# Side-chain swaps in a minibinder against YncA

The starting design was an 82-residue helical minibinder set against the bacterial N-acyltransferase YncA.

Target sequence: MKIRPAEVSDLDEITVIYNEAILTTTATFDLEPQTREERLEWFESHDERFPILVTEVEGHVAGWASLSRWRLRRAYDRTAETSFYVKEEYRGQGIGRQLKQAIIEEARRLGFHTLIAGVAQGSEASLHLNESFGFEVVGTFKEVGNKFGKMLDVTYLQKMLD

Starting binder sequence: MFSAAERRVLIRYHDELKRRFSSDEFIAYYSFFYLFLRAGPEFDEETLRRVYELARRYYPNLDFENFREAFNLLAELYREFR

Predicted complex (target, then binder):
Amino acid sequence: MKIRPAEVSDLDEITVIYNEAILTTTATFDLEPQTREERLEWFESHDERFPILVTEVEGHVAGWASLSRWRLRRAYDRTAETSFYVKEEYRGQGIGRQLKQAIIEEARRLGFHTLIAGVAQGSEASLHLNESFGFEVVGTFKEVGNKFGKMLDVTYLQKMLD
Amino acid sequence: MFSAAERRVLIRYHDELKRRFSSDEFIAYYSFFYLFLRAGPEFDEETLRRVYELARRYYPNLDFENFREAFNLLAELYREFR
């Protein structure tokens, strides 16, 4: 198992992992499976300051994590939002924990002051994982998302990096 | 959650699709046949056409004969590892 920066050659696998989340979970509020081109635009919006990391297991991308810009105005430049996704066939092997640890370490190295995580209703494992890394609940927006015919809450958590 | 056998099917399916098809075909086939495998698949012509029509809504340029090949490949792997 190896965690490394994502390369454009990982994009197809990154896309199918994201499509699993779109089609079967509330971990994202994107509603339609994405094409390679759509995910390429997302990939190109990341850089050394807002990286994407992948976990490689026996030559396969098993999961990915990213830092995204929290808000566009420059006063927010030391704040990032974290996301991570684990391919279903690789769940239950500690990959999510390893990705979360790696993306937090990267954020600290890059000089971020704080990290934000949004966790949709139905993603209790993600909530508990974030709490185990010292993220604290800031609040919950009630019924802000509509997916699978149901209105869903989103809970935001925050970790201070020093 | 997938059983150990189902995980082996998906891992092998992933490799076969990447070897045989374009990036766009791989993404479409894996995304929709992953969903199909989760649902307890029936490998018949009616199901093939239904899944194809669903996939086409999001990936309008899919070739039906390539889609059928991907469907039949999953059926073969699923039987082999069950």
């Amino acid at each position: 198992m190896k965690i490394r920066p994502a390369e454009v050659s990982d994009l197809d696998e990154i896309t199918v992992i994201y499509n699993e989340a779109i089609l079967t979970t509330t971990a994202t509020f994107d509603l339609e499976p994405q094409t390679r081109e759509e995910r390429l635009e997302w990939f190109e919006s990341h850089d050394e300051r807002f990286p994407i990391l992948v976990t490689e297991v026996e030559g396969h991308v098993a999961g990915w994590a990213s830092l995204s810009r929290w808000r566009l105005r420059r006063a927010y430049d030391r704040t990032a939002e974290t996301s991570f996704y684990v391919k279903e066939e690789y769940r239950g092997q500690g990959i999510g924990r390893q990705l979360k640890q790696a993306i937090i370490e990267e954020a600290r190295r890059l000089g971020f002051h704080t990290l934000i995580a949004g966790v949709a209703q139905g993603s209790e494992a993600s909530l508990h994982l974030n709490e185990s890394f010292g993220f604290e609940v800031v609040g919950t927006f009630k019924e802000v998302g509509n997916k699978f015919g149901k209105m869903l809450d989103v809970t935001y958590l925050q970790k201070m990096l020093d | 959650m997938f059983s150990a056998a189902e995980r082996r099917v998906l891992i092998r399916y992933h490799d076969e699709l990447k070897r045989r098809f374009s990036s766009d075909e791989f993404i479409a086939y894996y995304s929709f046949f992953y969903l199909f495998l989760r649902a307890g698949p029936e490998f018949d012509e009616e199901t093939l056409r239904r899944v194809y029509e669903l996939a086409r809504r999001y990936y309008p340029n899919l070739d039906f004969e390539n889609f059928r090949e991907a469907f039949n490949l999953l059926a073969e792997l699923y039987r082999e590892f069950r």

The binder's first helix lay against the target's Glu13, His60 and the loop from Lys87 to Arg91. Its second helix ran along the target helix bearing Asp12, Val16, Asn19 and Leu23. Binder Tyr58 and Tyr59, where the third helix ended, met the target loop from Glu32 to Thr35.

All structures and outcomes here were computed, and none was tested experimentally. Each step was made on the working design, the best so far, and compared with it.

## Step 1: Lys18Asp/Asp24Glu/Tyr34Ala/Tyr59Val

These swaps made predicted binding much weaker. Binder Lys18 had formed a salt bridge with target Asp12, Tyr34 had touched target Glu20 and Glu88, and Tyr59 had hydrogen-bonded to target Asn19 and the Gln34 backbone. None of their shorter replacements kept a steady contact, while position 24 stayed peripheral. The losses could not be weighed separately.

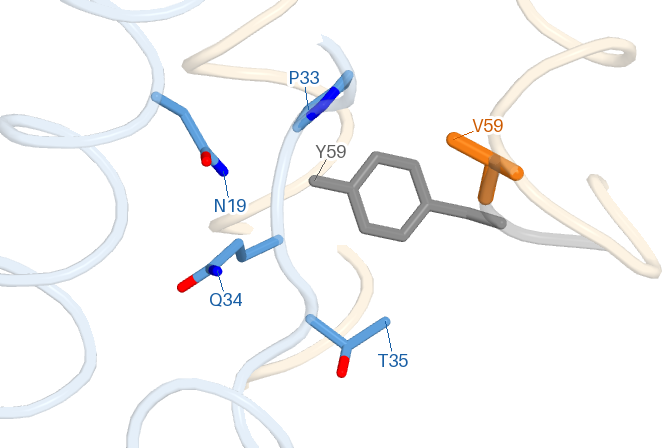
Tyr59Val beside target Asn19, Pro33, Gln34 and Thr35, with the old side chain gray, the new one orange and the target blue. These views use one predicted model apiece and draw its polar contacts as dashes; the text counts only contacts that most of the models share.

## Step 2: Ile11Ala/Ser31Arg/Tyr34Asn/Tyr58Glu

This set was predicted to be severely damaging, and the binder could not be placed reliably. The old side chains had met target Tyr90, Asn19, Glu88 and Pro33, among others. Lost packing or crowding by the long arginine could have been responsible.

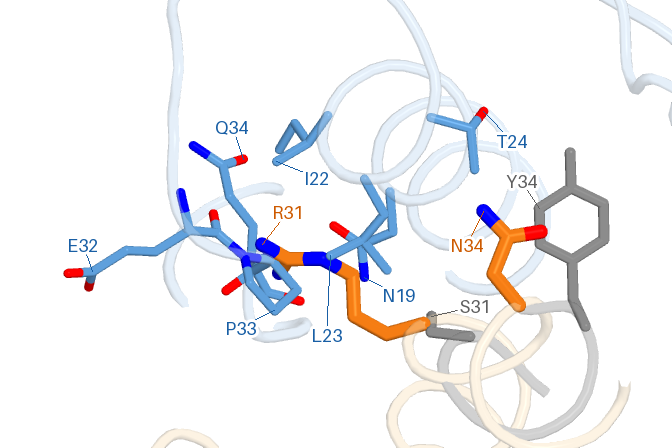
Tyr34Asn and Ser31Arg, overlaid on the earlier pose, near target Asn19, Leu23, Thr24 and Pro33.

## Step 3: Arg7Glu

Predicted binding was far weaker with Arg7Glu alone, and no trustworthy pose emerged. In the first helix, the arginine had rested on target Glu89 and hydrogen-bonded to the target's Arg91 backbone. Glutamate could not donate that bond and was probably repelled by the acidic loop.

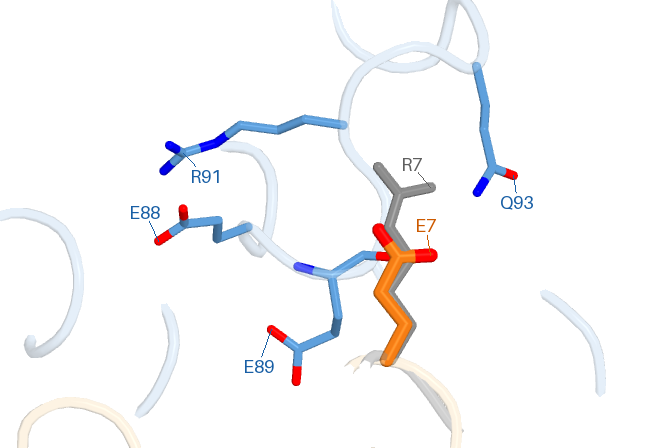
Arg7Glu, overlaid on the earlier pose, near target Glu88, Glu89 and Arg91.

## Step 4: Phe32Arg

Phe32Arg was predicted to be highly damaging. The second-helix phenylalanine had lain against target Pro33, whereas arginine only grazed it and target Leu23. Binder Arg38 also lost its salt bridge to target Glu88. A flat, nonpolar ring likely suited the proline better than a flexible, charged chain.

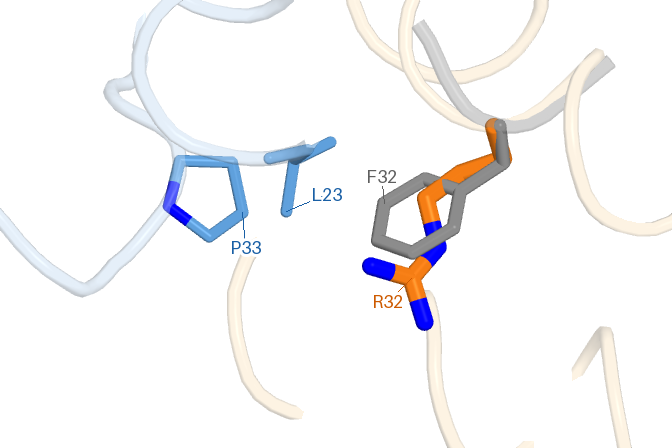
Phe32Arg beside target Leu23 and Pro33.

## Step 5: Phe2Leu/Ser31Thr/Arg38His/Tyr58His

Together these swaps gave stronger predicted binding, and the variant became the working design. Binder Leu2 still touched target Glu88 and added a backbone hydrogen bond to it. Thr31 kept serine's hydrogen bond to target Asn19 and, with its extra methyl group, also packed there. His38 replaced a salt bridge to target Glu88 with a hydrogen bond, and His58 hydrogen-bonded to target Glu32 while staying on Pro33. No single swap could be credited.

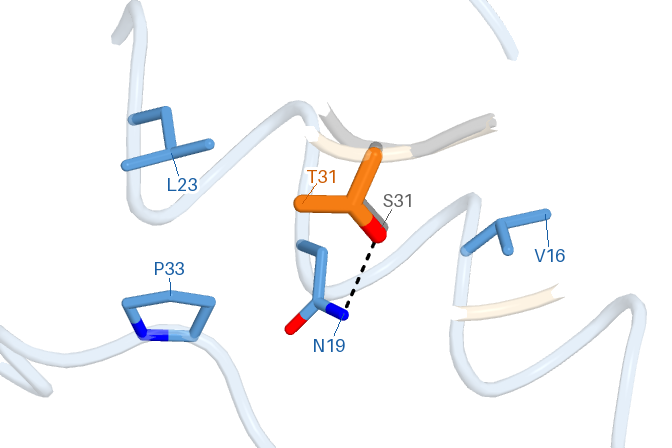
Ser31Thr among target Val16, Asn19, Leu23 and Pro33.

## Step 6: Thr31Glu

With Thr31Glu, predicted binding became much weaker. Glutamate gave up threonine's hold on target Asn19 and lay against target Leu23 and Pro33, poor company for a charge. The binder's Lys18 also lost its bridge to target Asp12. Position 31 seemed to need a small hydroxyl-bearing residue.

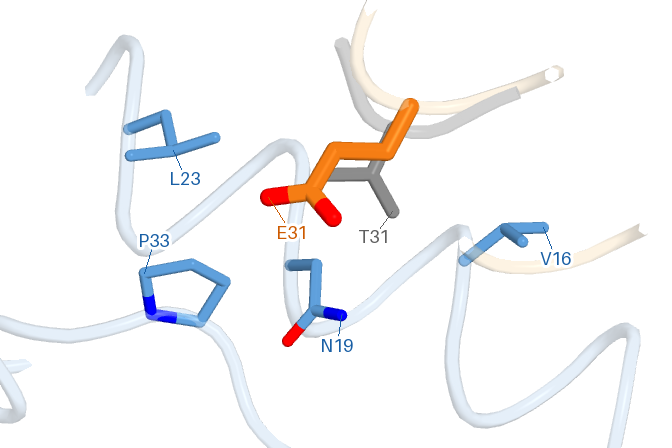
Thr31Glu among target Val16, Asn19, Leu23 and Pro33.

## Step 7: Ile11Asn/His14Lys/Ile27Leu/Tyr30Val

The combination was predicted to be very damaging. Binder Leu27 lost isoleucine's contact with target Val16, and Val30 kept Val16 but could not reach target Lys87 or Glu89 as tyrosine had. Asn11 hydrogen-bonded to target Tyr90 and Lys14 formed a salt bridge with target Glu89, but these polar gains apparently did not offset the losses.

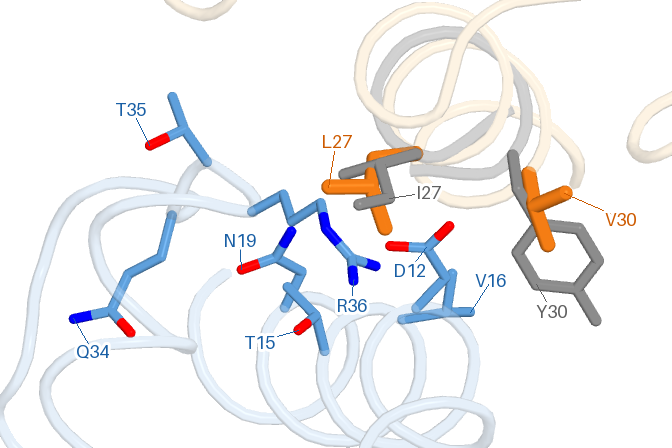
Ile27Leu and Tyr30Val near target Asp12, Thr15, Val16 and Arg36.

## Step 8: Leu2Tyr/Arg7Met/Asp24Arg/Tyr30Ser

Far weaker binding was predicted for this variant. Binder Ser30 touched only target Val16, losing tyrosine's reach to Lys87 and Glu89. Met7 dropped the hydrogen bond to the target's Arg91 backbone, Tyr2 dropped the one to target Glu88, and Arg24 found no steady partner. A loosened grip on that target loop was a plausible cause.

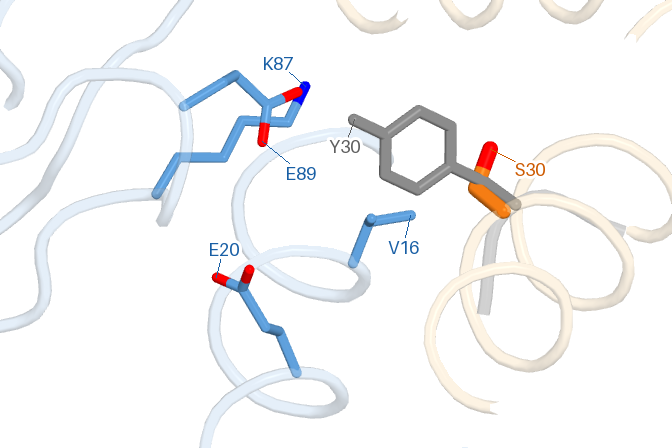
Tyr30Ser near target Val16, Glu20, Lys87 and Glu89.

## Step 9: Met1Arg

Met1Arg left predicted binding weaker. At the binder's N-terminus, both side chains merely brushed target Glu88, so the added charge gained no salt bridge. Binder Leu2 lost its backbone bond to that glutamate and His38 slipped off target Thr24, though local contacts did not explain why.

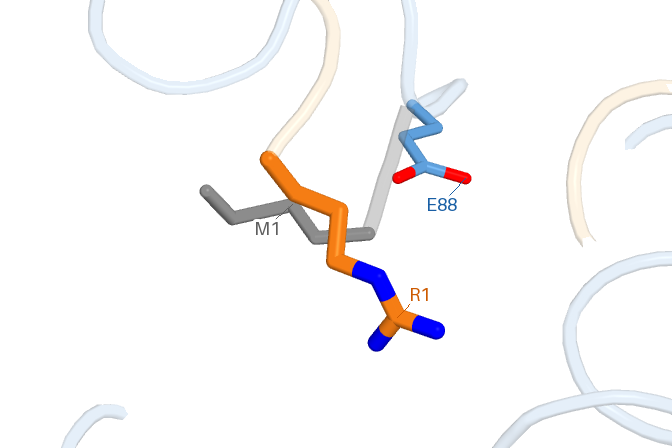
Met1Arg beside target Glu88.

## Step 10: Leu35Phe

This swap was predicted to be damaging. In the second helix, leucine had rested on target Leu23, and phenylalanine touched target Thr24 as well. However, binder Tyr34 lost its hydrogen bond to Thr24, and binder Asp24 came close to the like-charged target Glu37. The bulkier ring may have nudged the binder out of place.

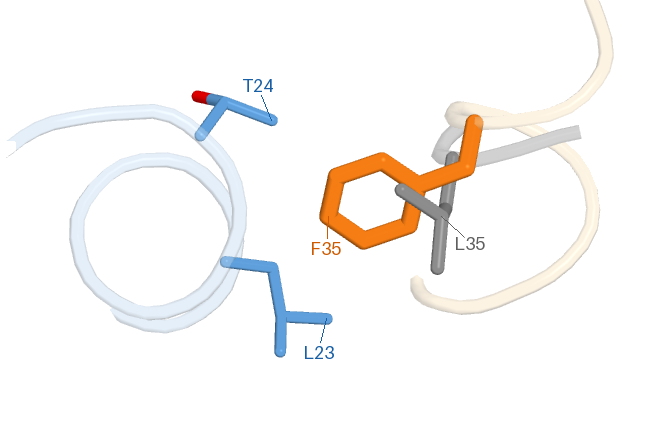
Leu35Phe beside target Leu23 and Thr24.

## Step 11: His14Gln

Predicted binding was stronger with His14Gln, which was carried into the working design. The first-helix histidine had touched target Glu13 and His60, whereas glutamine hydrogen-bonded to target Lys87. Binder Lys18 moved its salt bridge from target Asp12 to Glu13, and binder Asp15 packed against target His60. The flexible amide may have suited this mix of charges while making room for its neighbors.

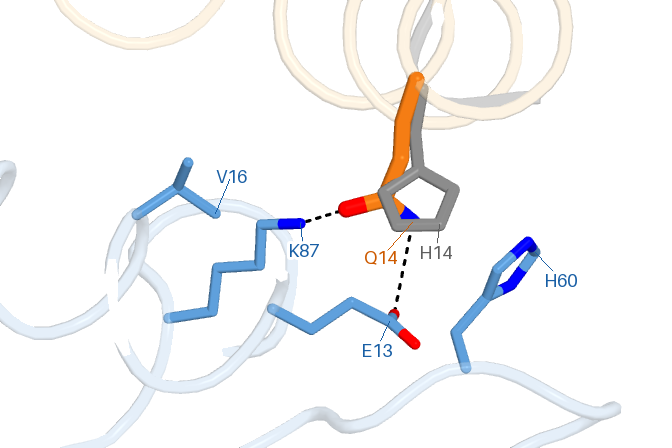
His14Gln among target Glu13, Val16, His60 and Lys87.

## Step 12: Asp15Ala/Ser23Phe/Phe32Trp/Tyr59Phe

These swaps were predicted to be severely damaging and left the pose uncertain. They removed the binder groups that had hydrogen-bonded to target His60, Asp12, Asn19 and the Gln34 backbone, and enlarged the ring that had sat on target Pro33. Either the missing bonds or the added bulk could have mattered.

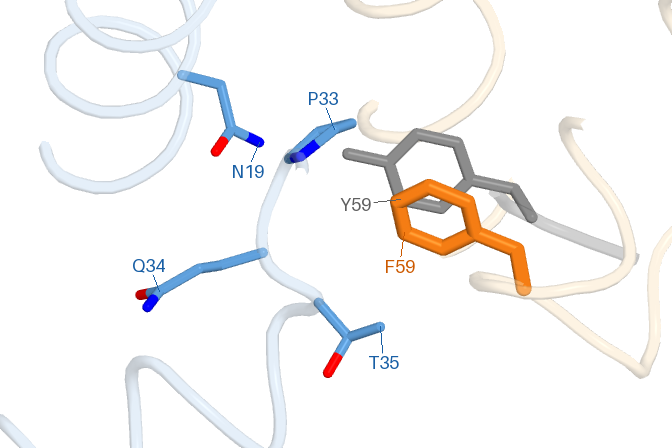
Tyr59Phe near target Asn19, Pro33, Gln34 and Thr35.

## Step 13: Leu48Ala

Leu48Ala was predicted to be tolerated, without any advantage, and was not kept. Neither side chain at this third-helix position made steady contact with the target, which likely explained the indifference.

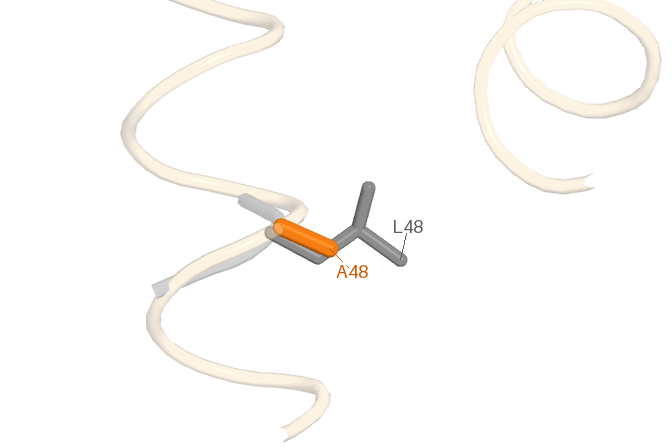
Leu48Ala, with no target residue close enough to be drawn.

## Step 14: Ala5Leu

Predicted binding was essentially unchanged by Ala5Leu, so the working design stayed as it was. Leucine, like alanine, found no steady target partner from this spot in the first helix.

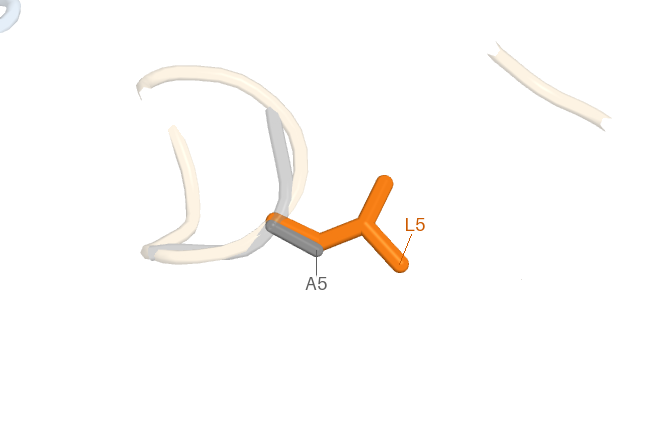
Ala5Leu, with no target residue near enough to show.

## Step 15: Met1Phe/Ile11Glu/Ile27Val/Thr31Ser

This group made predicted binding much weaker. Binder Glu11 traded isoleucine's packing on target Glu89 and Tyr90 for contact with His60 and a hydrogen bond to Tyr90, bringing a negative charge near the acidic loop. Val27 no longer reached target Arg36. Ser31 kept its contacts with target Asn19, and Phe1 gained target Arg91 and Gly92, so the lost isoleucines were the likelier culprits.

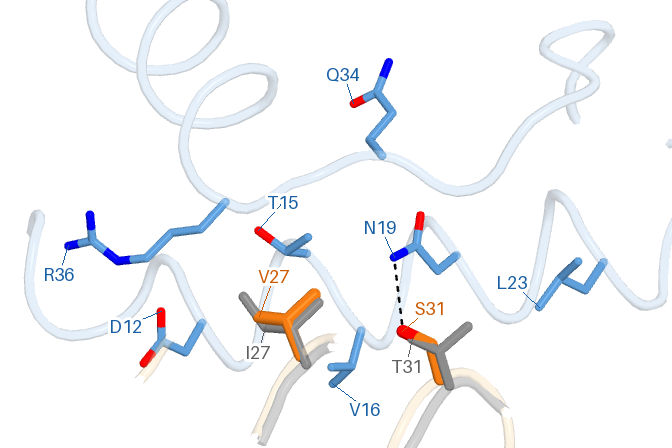
Ile27Val and Thr31Ser near target Asp12, Val16, Asn19 and Arg36.

## Step 16: Leu10Phe/Ser23Ala/Phe26Ile/Phe32Leu

The prediction for this set was far weaker binding, with no dependable pose. Binder Leu10 had touched target Glu89, Ser23 had hydrogen-bonded to target Asp12, and the phenylalanines had covered target Asp12, Val16 and Pro33. The replacements were all nonpolar, which suggested that shape or the serine hydroxyl mattered beyond hydrophobicity.

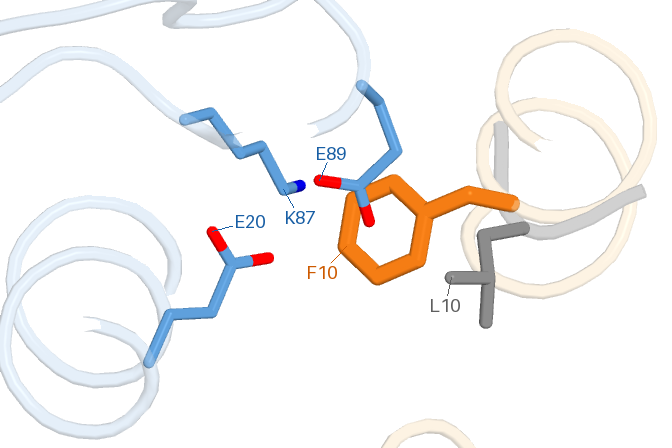
Leu10Phe, overlaid on the earlier pose, near target Glu20, Lys87 and Glu89.

## Step 17: Leu10Asn/Ile11Val/Phe26Asn/Tyr34Arg

These swaps were predicted to be highly damaging. Binder Arg34 formed salt bridges with target Glu20, Glu88 and Glu89, and Asn10 hydrogen-bonded to Glu89. Yet position 34 lost target Thr24, Val11 lost target Glu89, and Asn26 abandoned phenylalanine's packing on target Val16. Charge pairing apparently could not make up for the lost packing.

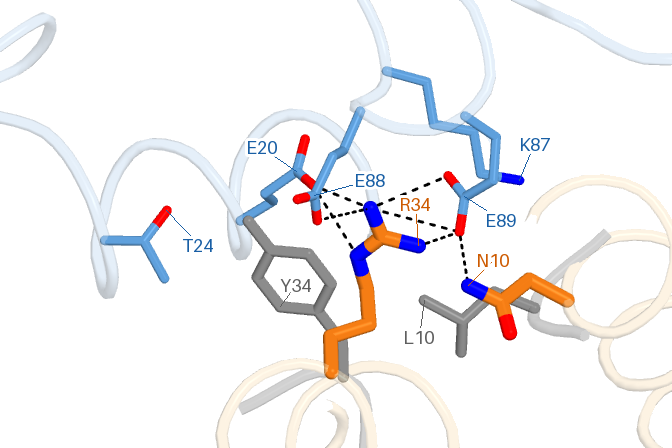
Tyr34Arg and Leu10Asn near target Glu20, Thr24, Glu88 and Glu89.

## Step 18: Tyr34Phe

Tyr34Phe was predicted to be tolerated, leaving binding about level, and was not adopted. Phenylalanine lost the hydrogen bonds to target Thr24 and Glu88 but still packed against both and against Glu20. The ring therefore seemed more important than its hydroxyl.

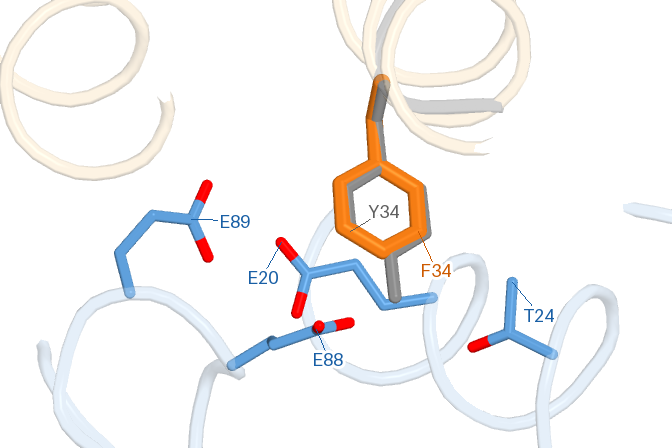
Tyr34Phe among target Glu20, Thr24, Glu88 and Glu89.

## The final design

The best design carried Phe2Leu/His14Gln/Ser31Thr/Arg38His/Tyr58His, from steps 5 and 11. Its interface was modelled with confidence, and its predicted binding was far stronger than the starting design's.

Final binder sequence: MLSAAERRVLIRYQDELKRRFSSDEFIAYYTFFYLFLHAGPEFDEETLRRVYELARRHYPNLDFENFREAFNLLAELYREFR

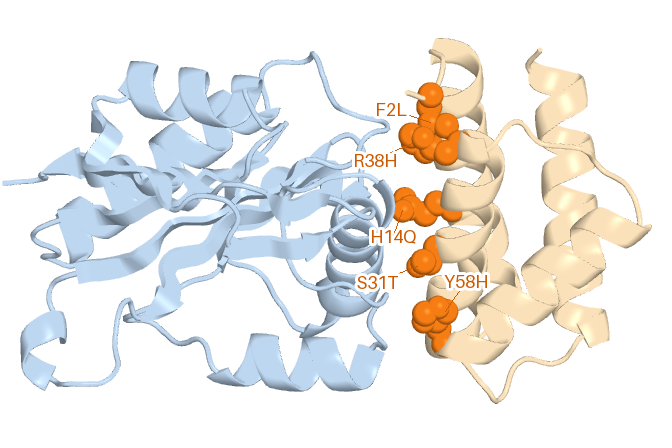
The whole final complex, with the target pale blue, the binder pale orange and the side chains that differ from the start as orange spheres.

## What YncA wants from a binder

The predictions favored close-fitting packing edged with hydrogen bonds. Single swaps supported binder Arg7 against the target's acidic loop, Gln14 toward target Lys87, a small hydroxyl residue at 31 on target Asn19, Phe32 on target Pro33, Leu35 on target Leu23, and either aromatic ring tried at 34.

Evidence from grouped swaps was less direct. It favored binder Ile11 on target Tyr90, Phe26 and Ile27 over target Val16, Tyr30 reaching target Glu89, and Tyr59 bonding to target Asn19 and Gln34. Binder Leu2, His38 and His58 were favored as a set with Thr31.

The predictions argued against glutamate at binder positions 7 and 31, arginine at 1 and 32, and a bulky ring at 35. Although this face of YncA was rich in acidic residues, variants that gained salt bridges while giving up packing fared poorly in the models.